A glutamine on a loop of the target, the small subunit of Photobacterium nitrite reductase (NAD(P)H), stood out in the starting complex: three residues of the 116-residue nanobody formed hydrogen bonds with it. All structures and binding outcomes here were computed, and none was measured.

Target sequence: MSQLTIEPELLKSDRRWVKICHKDELVPNLGVTALINQQQVALYYLPNHEQTAYAIDNWDPIAKAYVMSRGIIGDQDGVLCIASPLLKQHFALATGQCIENPMFALRVWDTCWHNDELWINIEH

Starting nanobody: QLQLVESGGGLVQAGGSLRLSCTASGSVLNMGWFRQGPGKEREFVAYIWLSSGNTYYADSVKGRFTISRDNAKNTLYLQMNSLKSEDTAVYYCAARESPSRPELVWGKGTRVTVSS

Here is the predicted structure of the unmutated complex.
């Protein structure tokens, strides 16, 4: 089963943060899709990078399909990015910005680690 | 809410130059310029990644237009040189507020008319 269904569990003093999973449930350098508050979120665990976790919208707004968890990690001129599996457009992981077409971007959620568990910030 | 205010549009003869400005009312992640000519769809002109300073241009304006930003004034510029009649359009500033908001915020536009 390649999807996680997440019930909200908040950090003690911050109602915006939701616990997702332990790091051992993620696969290095591959995407995992989570359903969080009715949003499909693609999670990437990149243990060999300074920032080791990213959460991006699974919806590819150009290809109009839920496919970003199947993307390919890459580097475009020093910018860590993910290529859509369908149209090969590159989205910067930190910002969600499509590199080739400035009209499009993915929503990106802030991530943090707490006791080896991944949390994301769901506040809009 | 984020607001974008363009200025600098006007009437200019072919071969001339104009400089457009866009001031943002708050923090932005990135900014760019788009345009819509008579009877045409809105199209990309130039874009700047604020974190890296990297710039990108539509093929039709490369070598003639230069995008830049004054971080202290929170202002985006578009220097337009060697203007052609095909550059006639309403020019729109667009910006993205944050990574959590994928939609662009648009200014009201500034009209540029290039006479032959």
């Amino acid at each position: 089963m390649s999807q996680l269904t997440i019930e909200p569990e908040l950090l003690k003093s911050d109602r915006r943060w939701v616990k997702i999973c332990h790091k051992d449930e993620l696969v290095p350098n591959l995407g995992v899709t989570a359903l969080i508050n009715q949003q499909q979120v693609a999670l990437y665990y990149l243990p060999n990078h300074e920032q080791t976790a990213y959460a991006i919208d699974n919806w590819d707004p150009i290809a109009k399909a839920y496919v970003m968890s199947r993307g390919i990690i890459g580097d475009q001129d020093g910018v860590l990015c993910i290529a859509s599996p369908l149209l090969k457009q590159h989205f910067a992981l930190a910002t969600g910005q499509c590199i080739e077409n400035p009209m499009f971007a993915l929503r990106v959620w802030d991530t943090c680690w707490h006791n080896d568990e991944l949390w994301i910030n769901i506040e809009h | 809410q984020l607001q974008l205010v363009e200025s600098g549009g006007g009437l200019v003869q072919a071969g001339g130059s104009l400089r457009l400005s866009c001031t943002a009312s708050g923090s932005v992640l990135n900014m760019g310029w788009f345009r819509q000519g008579p009877g045409k769809e809105r199209e990309f002109v130039a874009y700047i990644w604020l974190s890296s300073g990297n710039t990108y241009y539509a093929d039709s304006v490369k070598g003639r237009f230069t995008i830049s930003r004054d971080n202290a004034k929170n202002t985006l510029y578009l220097q337009m040189n060697s203007l052609k009649s095909e550059d006639t359009a309403v020019y729109y500033c667009a910006a993205r507020e944050s990574p959590s908001r994928p939609e662009l915020v648009w200014g009201k536009g500034t009209r540029v008319t290039v006479s032959s």

Residues are numbered sequentially along each chain, without an antibody scheme, making that glutamine target Gln97. Edits always name binder residues. Each design was made from the current lead, initially the starting nanobody, and compared with it.

## Design 1

Ser100Asp/Pro102Phe replaced a serine that grazed target Arg107, Val108 and His124, and a proline resting on target Ala105 and Arg107. Predicted association deteriorated sharply. No reliable pose emerged, so the contacts could not distinguish an unwelcome charge from excess bulk.

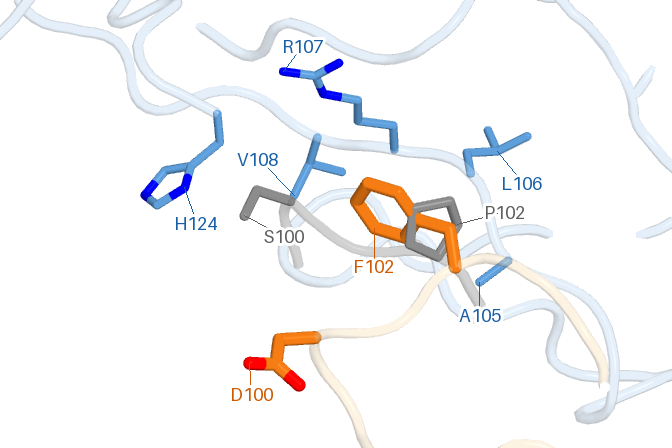
Pro102Phe and Ser100Asp near target Ala105, Arg107 and His124, with old side chains gray, new ones orange and target residues blue. Dashes in these pictures mark polar contacts in a single prediction; the description keeps to bonds found in a majority of the models.

## Design 2

Asn30Gln/Trp49Leu/Arg96Asn altered three neighbors of target Gln97. Binder Asn30 and Arg96 had hydrogen-bonded to it, while Trp49 lay across it and target Val79 and Ile99. The binding prediction was a large loss. The binder could not be placed confidently, perhaps because two hydrogen-bonding side chains changed reach at once.

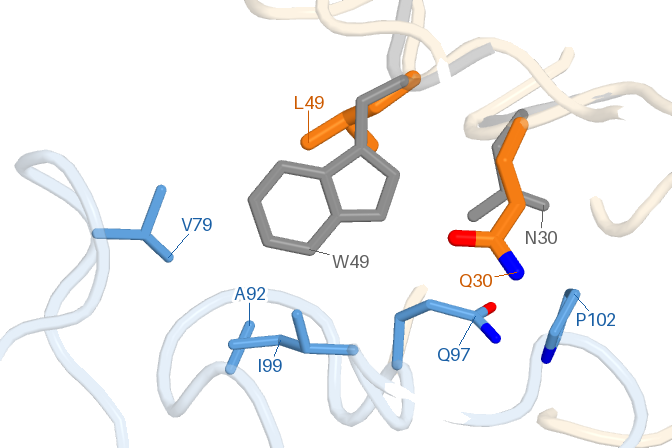
Trp49Leu and Asn30Gln, laid onto the earlier pose, near target Val79, Gln97 and Ile99.

## Design 3

Tyr47Pro/Tyr56Phe/Ser100Thr removed binder Tyr47, which bonded to target Gln97 and leaned on target Pro102; the other two positions made only glancing contacts. In the current lead, these edits shifted modelled binding very unfavorably. The pose was uncertain. Proline lacks a backbone NH and may have distorted the nanobody's framework.

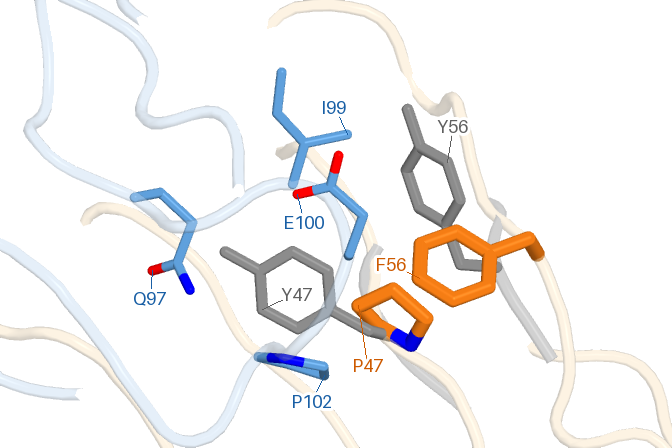
Tyr47Pro and Tyr56Phe, laid onto the earlier pose, near target Gln97, Ile99 and Pro102.

## Design 4

Tyr47Arg/Arg101Ile replaced the same tyrosine and an arginine that brushed target His124. The variant greatly reduced predicted affinity. No dependable complex resulted; a flexible, charged side chain may have been a poor cover for the nonpolar ring of target Pro102.

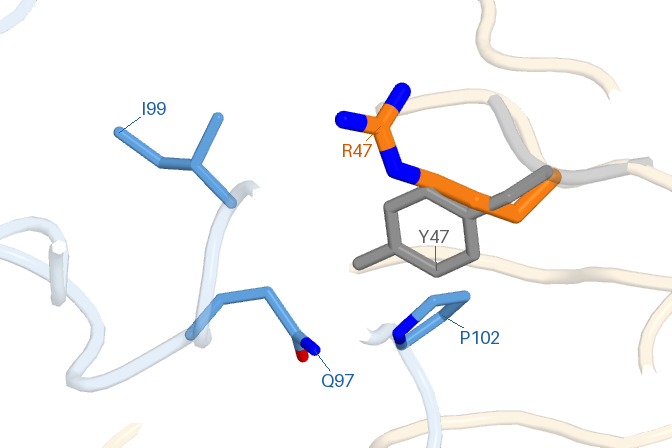
Tyr47Arg, laid onto the earlier pose, near target Gln97, Ile99 and Pro102.

## Design 5

Ser100Arg/Arg101Leu changed two residues that only skimmed the target around His124. The pair was computed to be about binding-neutral and was not kept. Binder Arg100 grazed target Arg107, Val108, Asp110 and His124, while Leu101 found no steady partner. Apparently, bringing a positive charge near an aspartate was not enough.

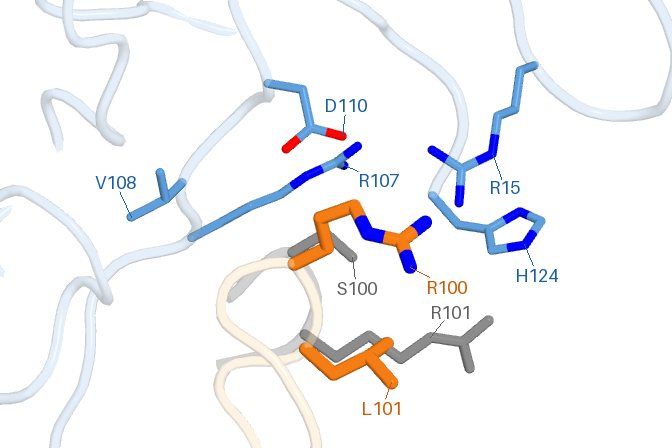
Ser100Arg and Arg101Leu near target Arg107, Asp110 and His124.

## Design 6

Asn30Ser/Trp49Ser shortened the asparagine bonded to target Gln97 and the tryptophan covering target Val79, Gln97 and Ile99. Predicted association seemed to hold, and the current lead stayed. Binder Ser30 scarcely reached target Gln97 and Ser49 made no lasting contact, suggesting that the original pair contributed little net benefit.

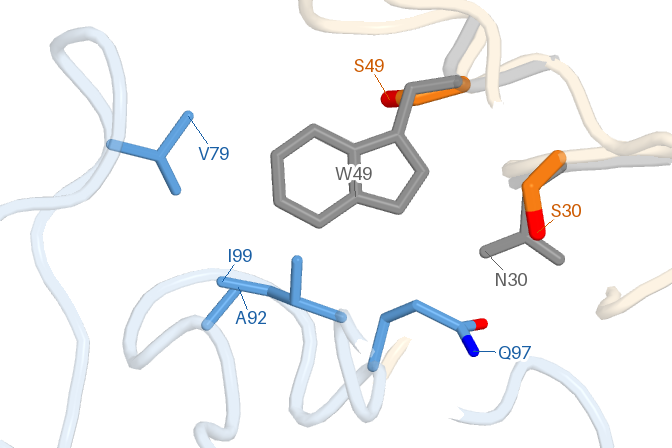
Trp49Ser and Asn30Ser near target Val79, Gln97 and Ile99.

## Design 7

In Ser51Glu/Pro99Lys/Ser100Phe, binder Ser51 had lacked a steady contact and Ser100 had only faint ones. Binder Pro99 had rested on target Thr95 and Val108, sharing a backbone hydrogen bond with the latter. The binding prediction was a gain, and this became the current lead.

Binder Lys99 kept the proline's contacts and added a salt bridge to target Asp110. Phe100 lay against target Asp110 and His124, while Glu51 remained unengaged. The charge pair and broader packing probably helped, though neither was tested alone.

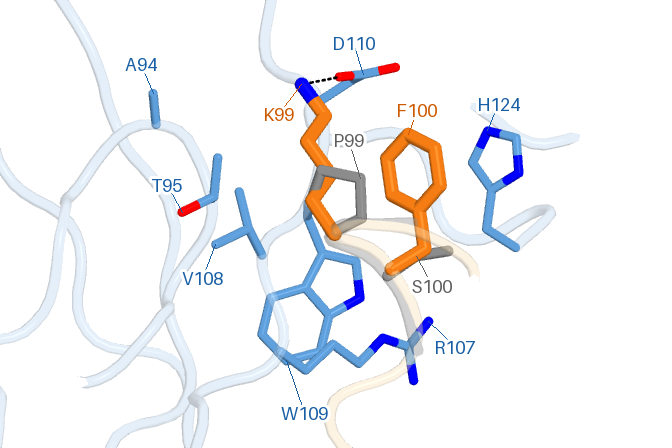
Pro99Lys and Ser100Phe near target Thr95, Val108, Asp110 and His124.

## Design 8

Arg96Lys/Leu104Phe replaced an arginine that now bonded to target Gln97 and the backbone of target Thr95 and Leu106, plus a leucine against target Met103. The edits shifted predicted binding very unfavorably, leaving no trustworthy pose. Lysine keeps the charge but may have failed to reproduce arginine's spread of hydrogen bonds; phenylalanine may also have crowded the methionine.

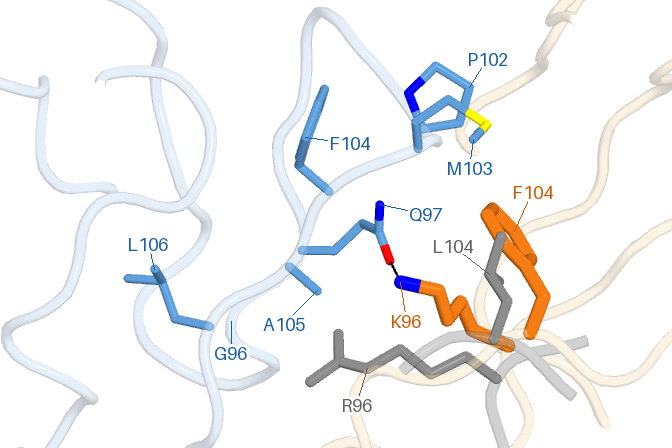
Arg96Lys and Leu104Phe near target Gln97, Met103 and Leu106.

## Design 9

Tyr47Asn/Arg96Tyr removed the ring resting on target Pro102 and the same hydrogen-bonding arginine. The variant strongly reduced computed affinity. With the pose unresolved, lost packing and lost hydrogen bonds were both plausible causes.

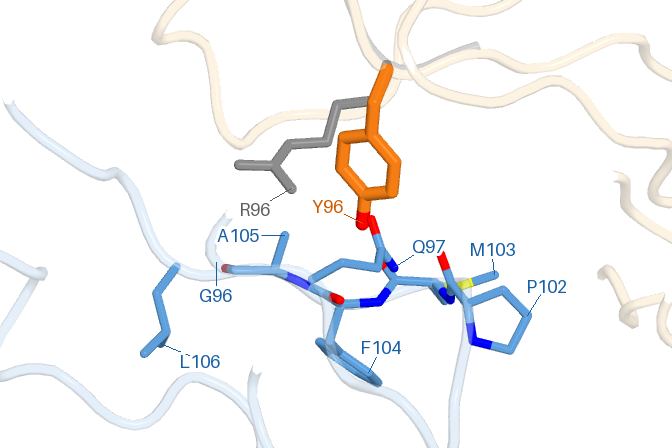
Arg96Tyr, laid onto the earlier pose, near target Gln97, Ala105 and Leu106.

## Design 10

Asn30Thr/Pro102Ile changed the asparagine bonded to target Gln97 and the proline lying on target Ala105, Leu106 and Arg107. It was a predicted gain for binding, and both edits were carried forward.

Binder Thr30 rested against target Gln97, and Ile102 against target Ala105 and Arg107. Elsewhere, binder Tyr47 gained a hydrogen bond to the target Ile99 backbone, Trp49 gained packing with target Val79, and Tyr56 with target Ile99. Binder Lys99 lost its backbone bond to target Val108. The benefit may thus have come from the whole interface resettling.

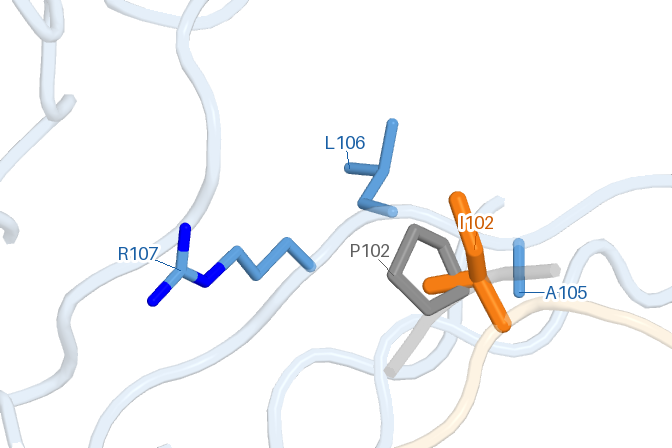
Pro102Ile near target Ala105, Leu106 and Arg107.

## Design 11

Tyr47Phe/Leu104Val removed the hydroxyl of the tyrosine bonded to the target Ile99 backbone and shortened the leucine on target Met103. Modelled association deteriorated markedly. Binder Phe47 still met target Pro102, and Val104 still met target Met103, but the hydrogen bond was gone. Losing it without a replacement may have been costly, as may valine's shorter reach.

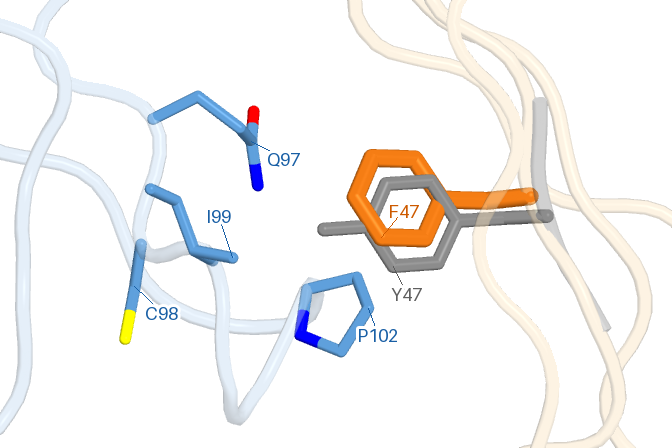
Tyr47Phe near target Gln97, Ile99 and Pro102.

## Design 12

Arg96Gln/Leu104Tyr replaced the arginine bonded to target Thr95 and Gln97, and the leucine touching target Met103. The computed result was a heavy loss of binding, without a credible pose. Glutamine's shorter, neutral side chain or tyrosine's polar bulk could have been responsible.

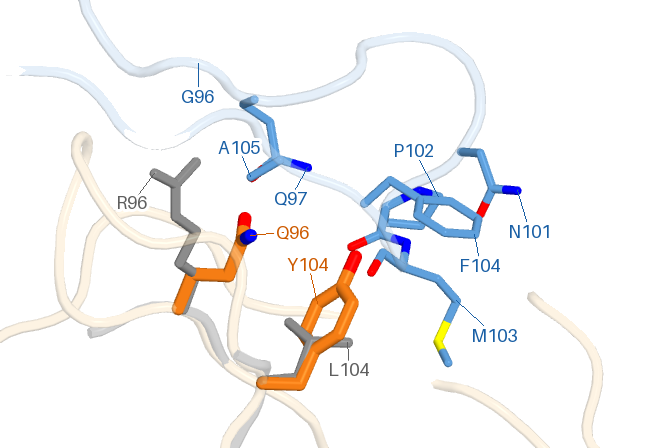
Arg96Gln and Leu104Tyr, laid onto the earlier pose, near target Gln97, Met103 and Ala105.

## Design 13

Tyr47Val/Trp49Tyr exchanged the tyrosine contacting target Ile99 and Pro102, and the tryptophan spanning target Val79, Ala92, Gln97 and Ile99. The edits shifted predicted binding favorably and joined the current lead.

Binder Val47 still covered target Pro102. Tyr49 lay on target Gln97 and Ile99 and hydrogen-bonded to the backbone of target Cys98 and Ile99, while binder Tyr56 gained a bond to target Asp77. Position 49 seemed to take over the backbone bonding, which would explain why position 47 could give up its hydroxyl here.

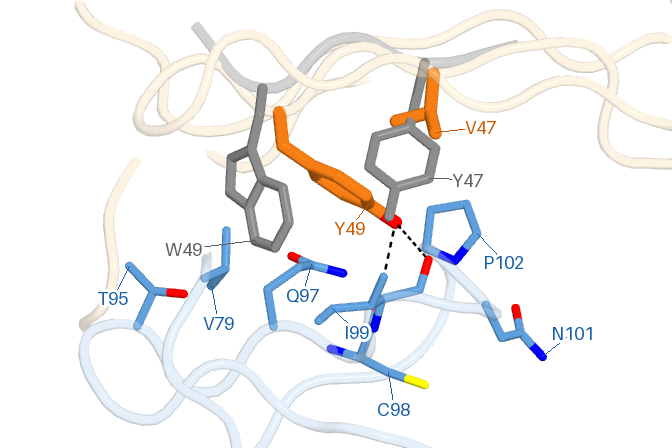
Trp49Tyr and Tyr47Val near target Gln97, Cys98, Ile99 and Pro102.

## Design 14

Ser52Phe/Tyr56Leu/Phe100Thr replaced a serine grazing target Val79, the tyrosine contacting target Asp77 and Ile99, and the phenylalanine on target Asp110 and His124. The variant greatly lowered expected affinity.

Binder Phe52 spread over target Val79, Ala92, Gln97 and Ile99, but Leu56 and Thr100 made only faint contacts, and binder positions 54 and 56 both lost hydrogen bonds to target Asp77. The new contacts apparently could not offset these losses.

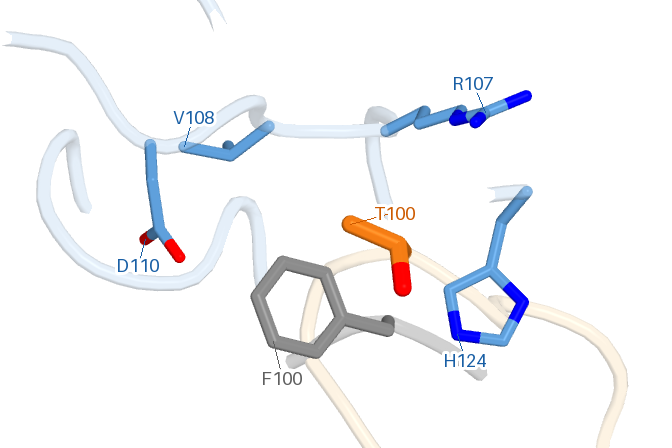
Phe100Thr near target Arg107, Val108, Asp110 and His124.

## Design 15

Thr30Asn/Tyr49Leu changed the threonine, by now hydrogen-bonded to target Gln97, and the tyrosine bonded to the target Cys98 and Ile99 backbone. It was a large predicted loss for binding.

Binder Asn30 kept its position's hydrogen bond, but Leu49 touched only target Gln97, and the bonds to target Asp77 also vanished. Leucine's side chain cannot hydrogen-bond, making it the likelier cause, though it was not isolated.

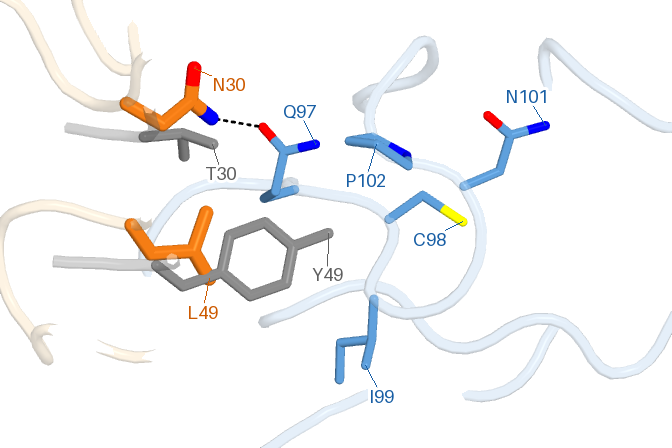
Tyr49Leu and Thr30Asn near target Gln97, Cys98 and Ile99.

## Design 16

Val47Leu/Ser52Phe/Arg96Phe altered the valine on target Pro102, the serine near target Val79 and the arginine contacting target Thr95, Gln97 and Ala105. Predicted association worsened severely, and no convincing pose remained. Phenylalanine's inability to replace arginine's hydrogen bonds was one likely reason.

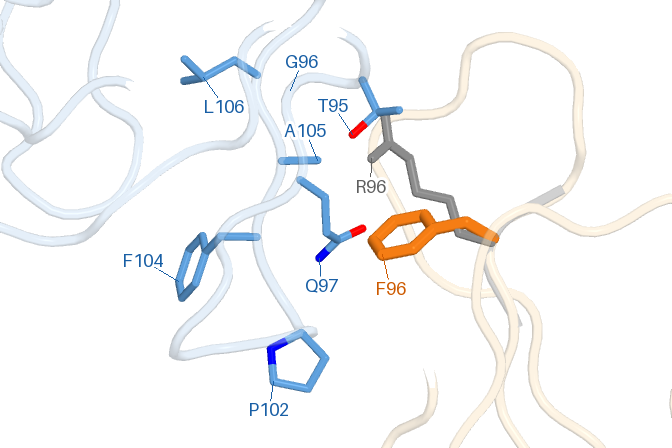
Arg96Phe, laid onto the earlier pose, near target Thr95, Gln97 and Ala105.

## The final design

Design 13 was the best overall, with predicted binding far better than the starting nanobody's. It carried Asn30Thr/Tyr47Val/Trp49Tyr/Ser51Glu/Pro99Lys/Ser100Phe/Pro102Ile.

Final sequence: QLQLVESGGGLVQAGGSLRLSCTASGSVLTMGWFRQGPGKEREFVAVIYLESGNTYYADSVKGRFTISRDNAKNTLYLQMNSLKSEDTAVYYCAARESKFRIELVWGKGTRVTVSS

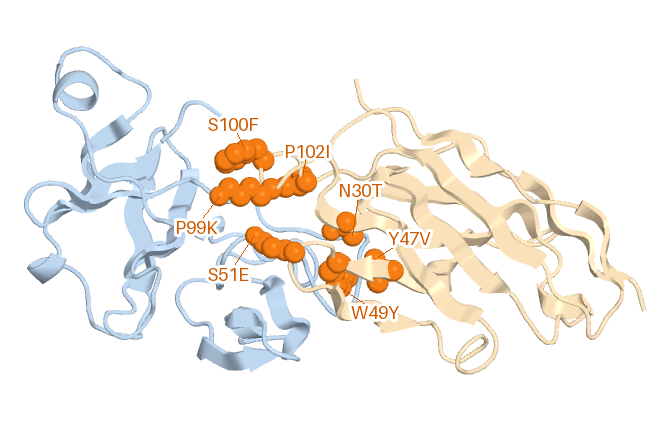
The whole final complex, with the target pale blue, the binder pale orange and side chains that differ from the start as orange spheres.

## What the predictions favored

At target residues 95 to 99, the predictions favored side chains able to hydrogen-bond to the backbone: arginine at binder position 96 and tyrosine at 49, both also contacting target Gln97. Around them, they favored nonpolar packing, with binder Phe34, Phe44, Val47, Leu104 and Trp106 over target Pro102 and Met103, and binder Ile102 on target Ala105 and Arg107. Toward the edges, they favored binder Tyr56 bonding to target Asp77, and a lysine at 99 and an aromatic ring at 100 beside target Asp110.

The predictions argued against replacing binder Arg96, Leu104 or Tyr56, since every design doing so fared far worse, although always alongside other edits. They also discouraged giving up the hydrogen bond to the target Ile99 backbone unless another binder residue supplied it.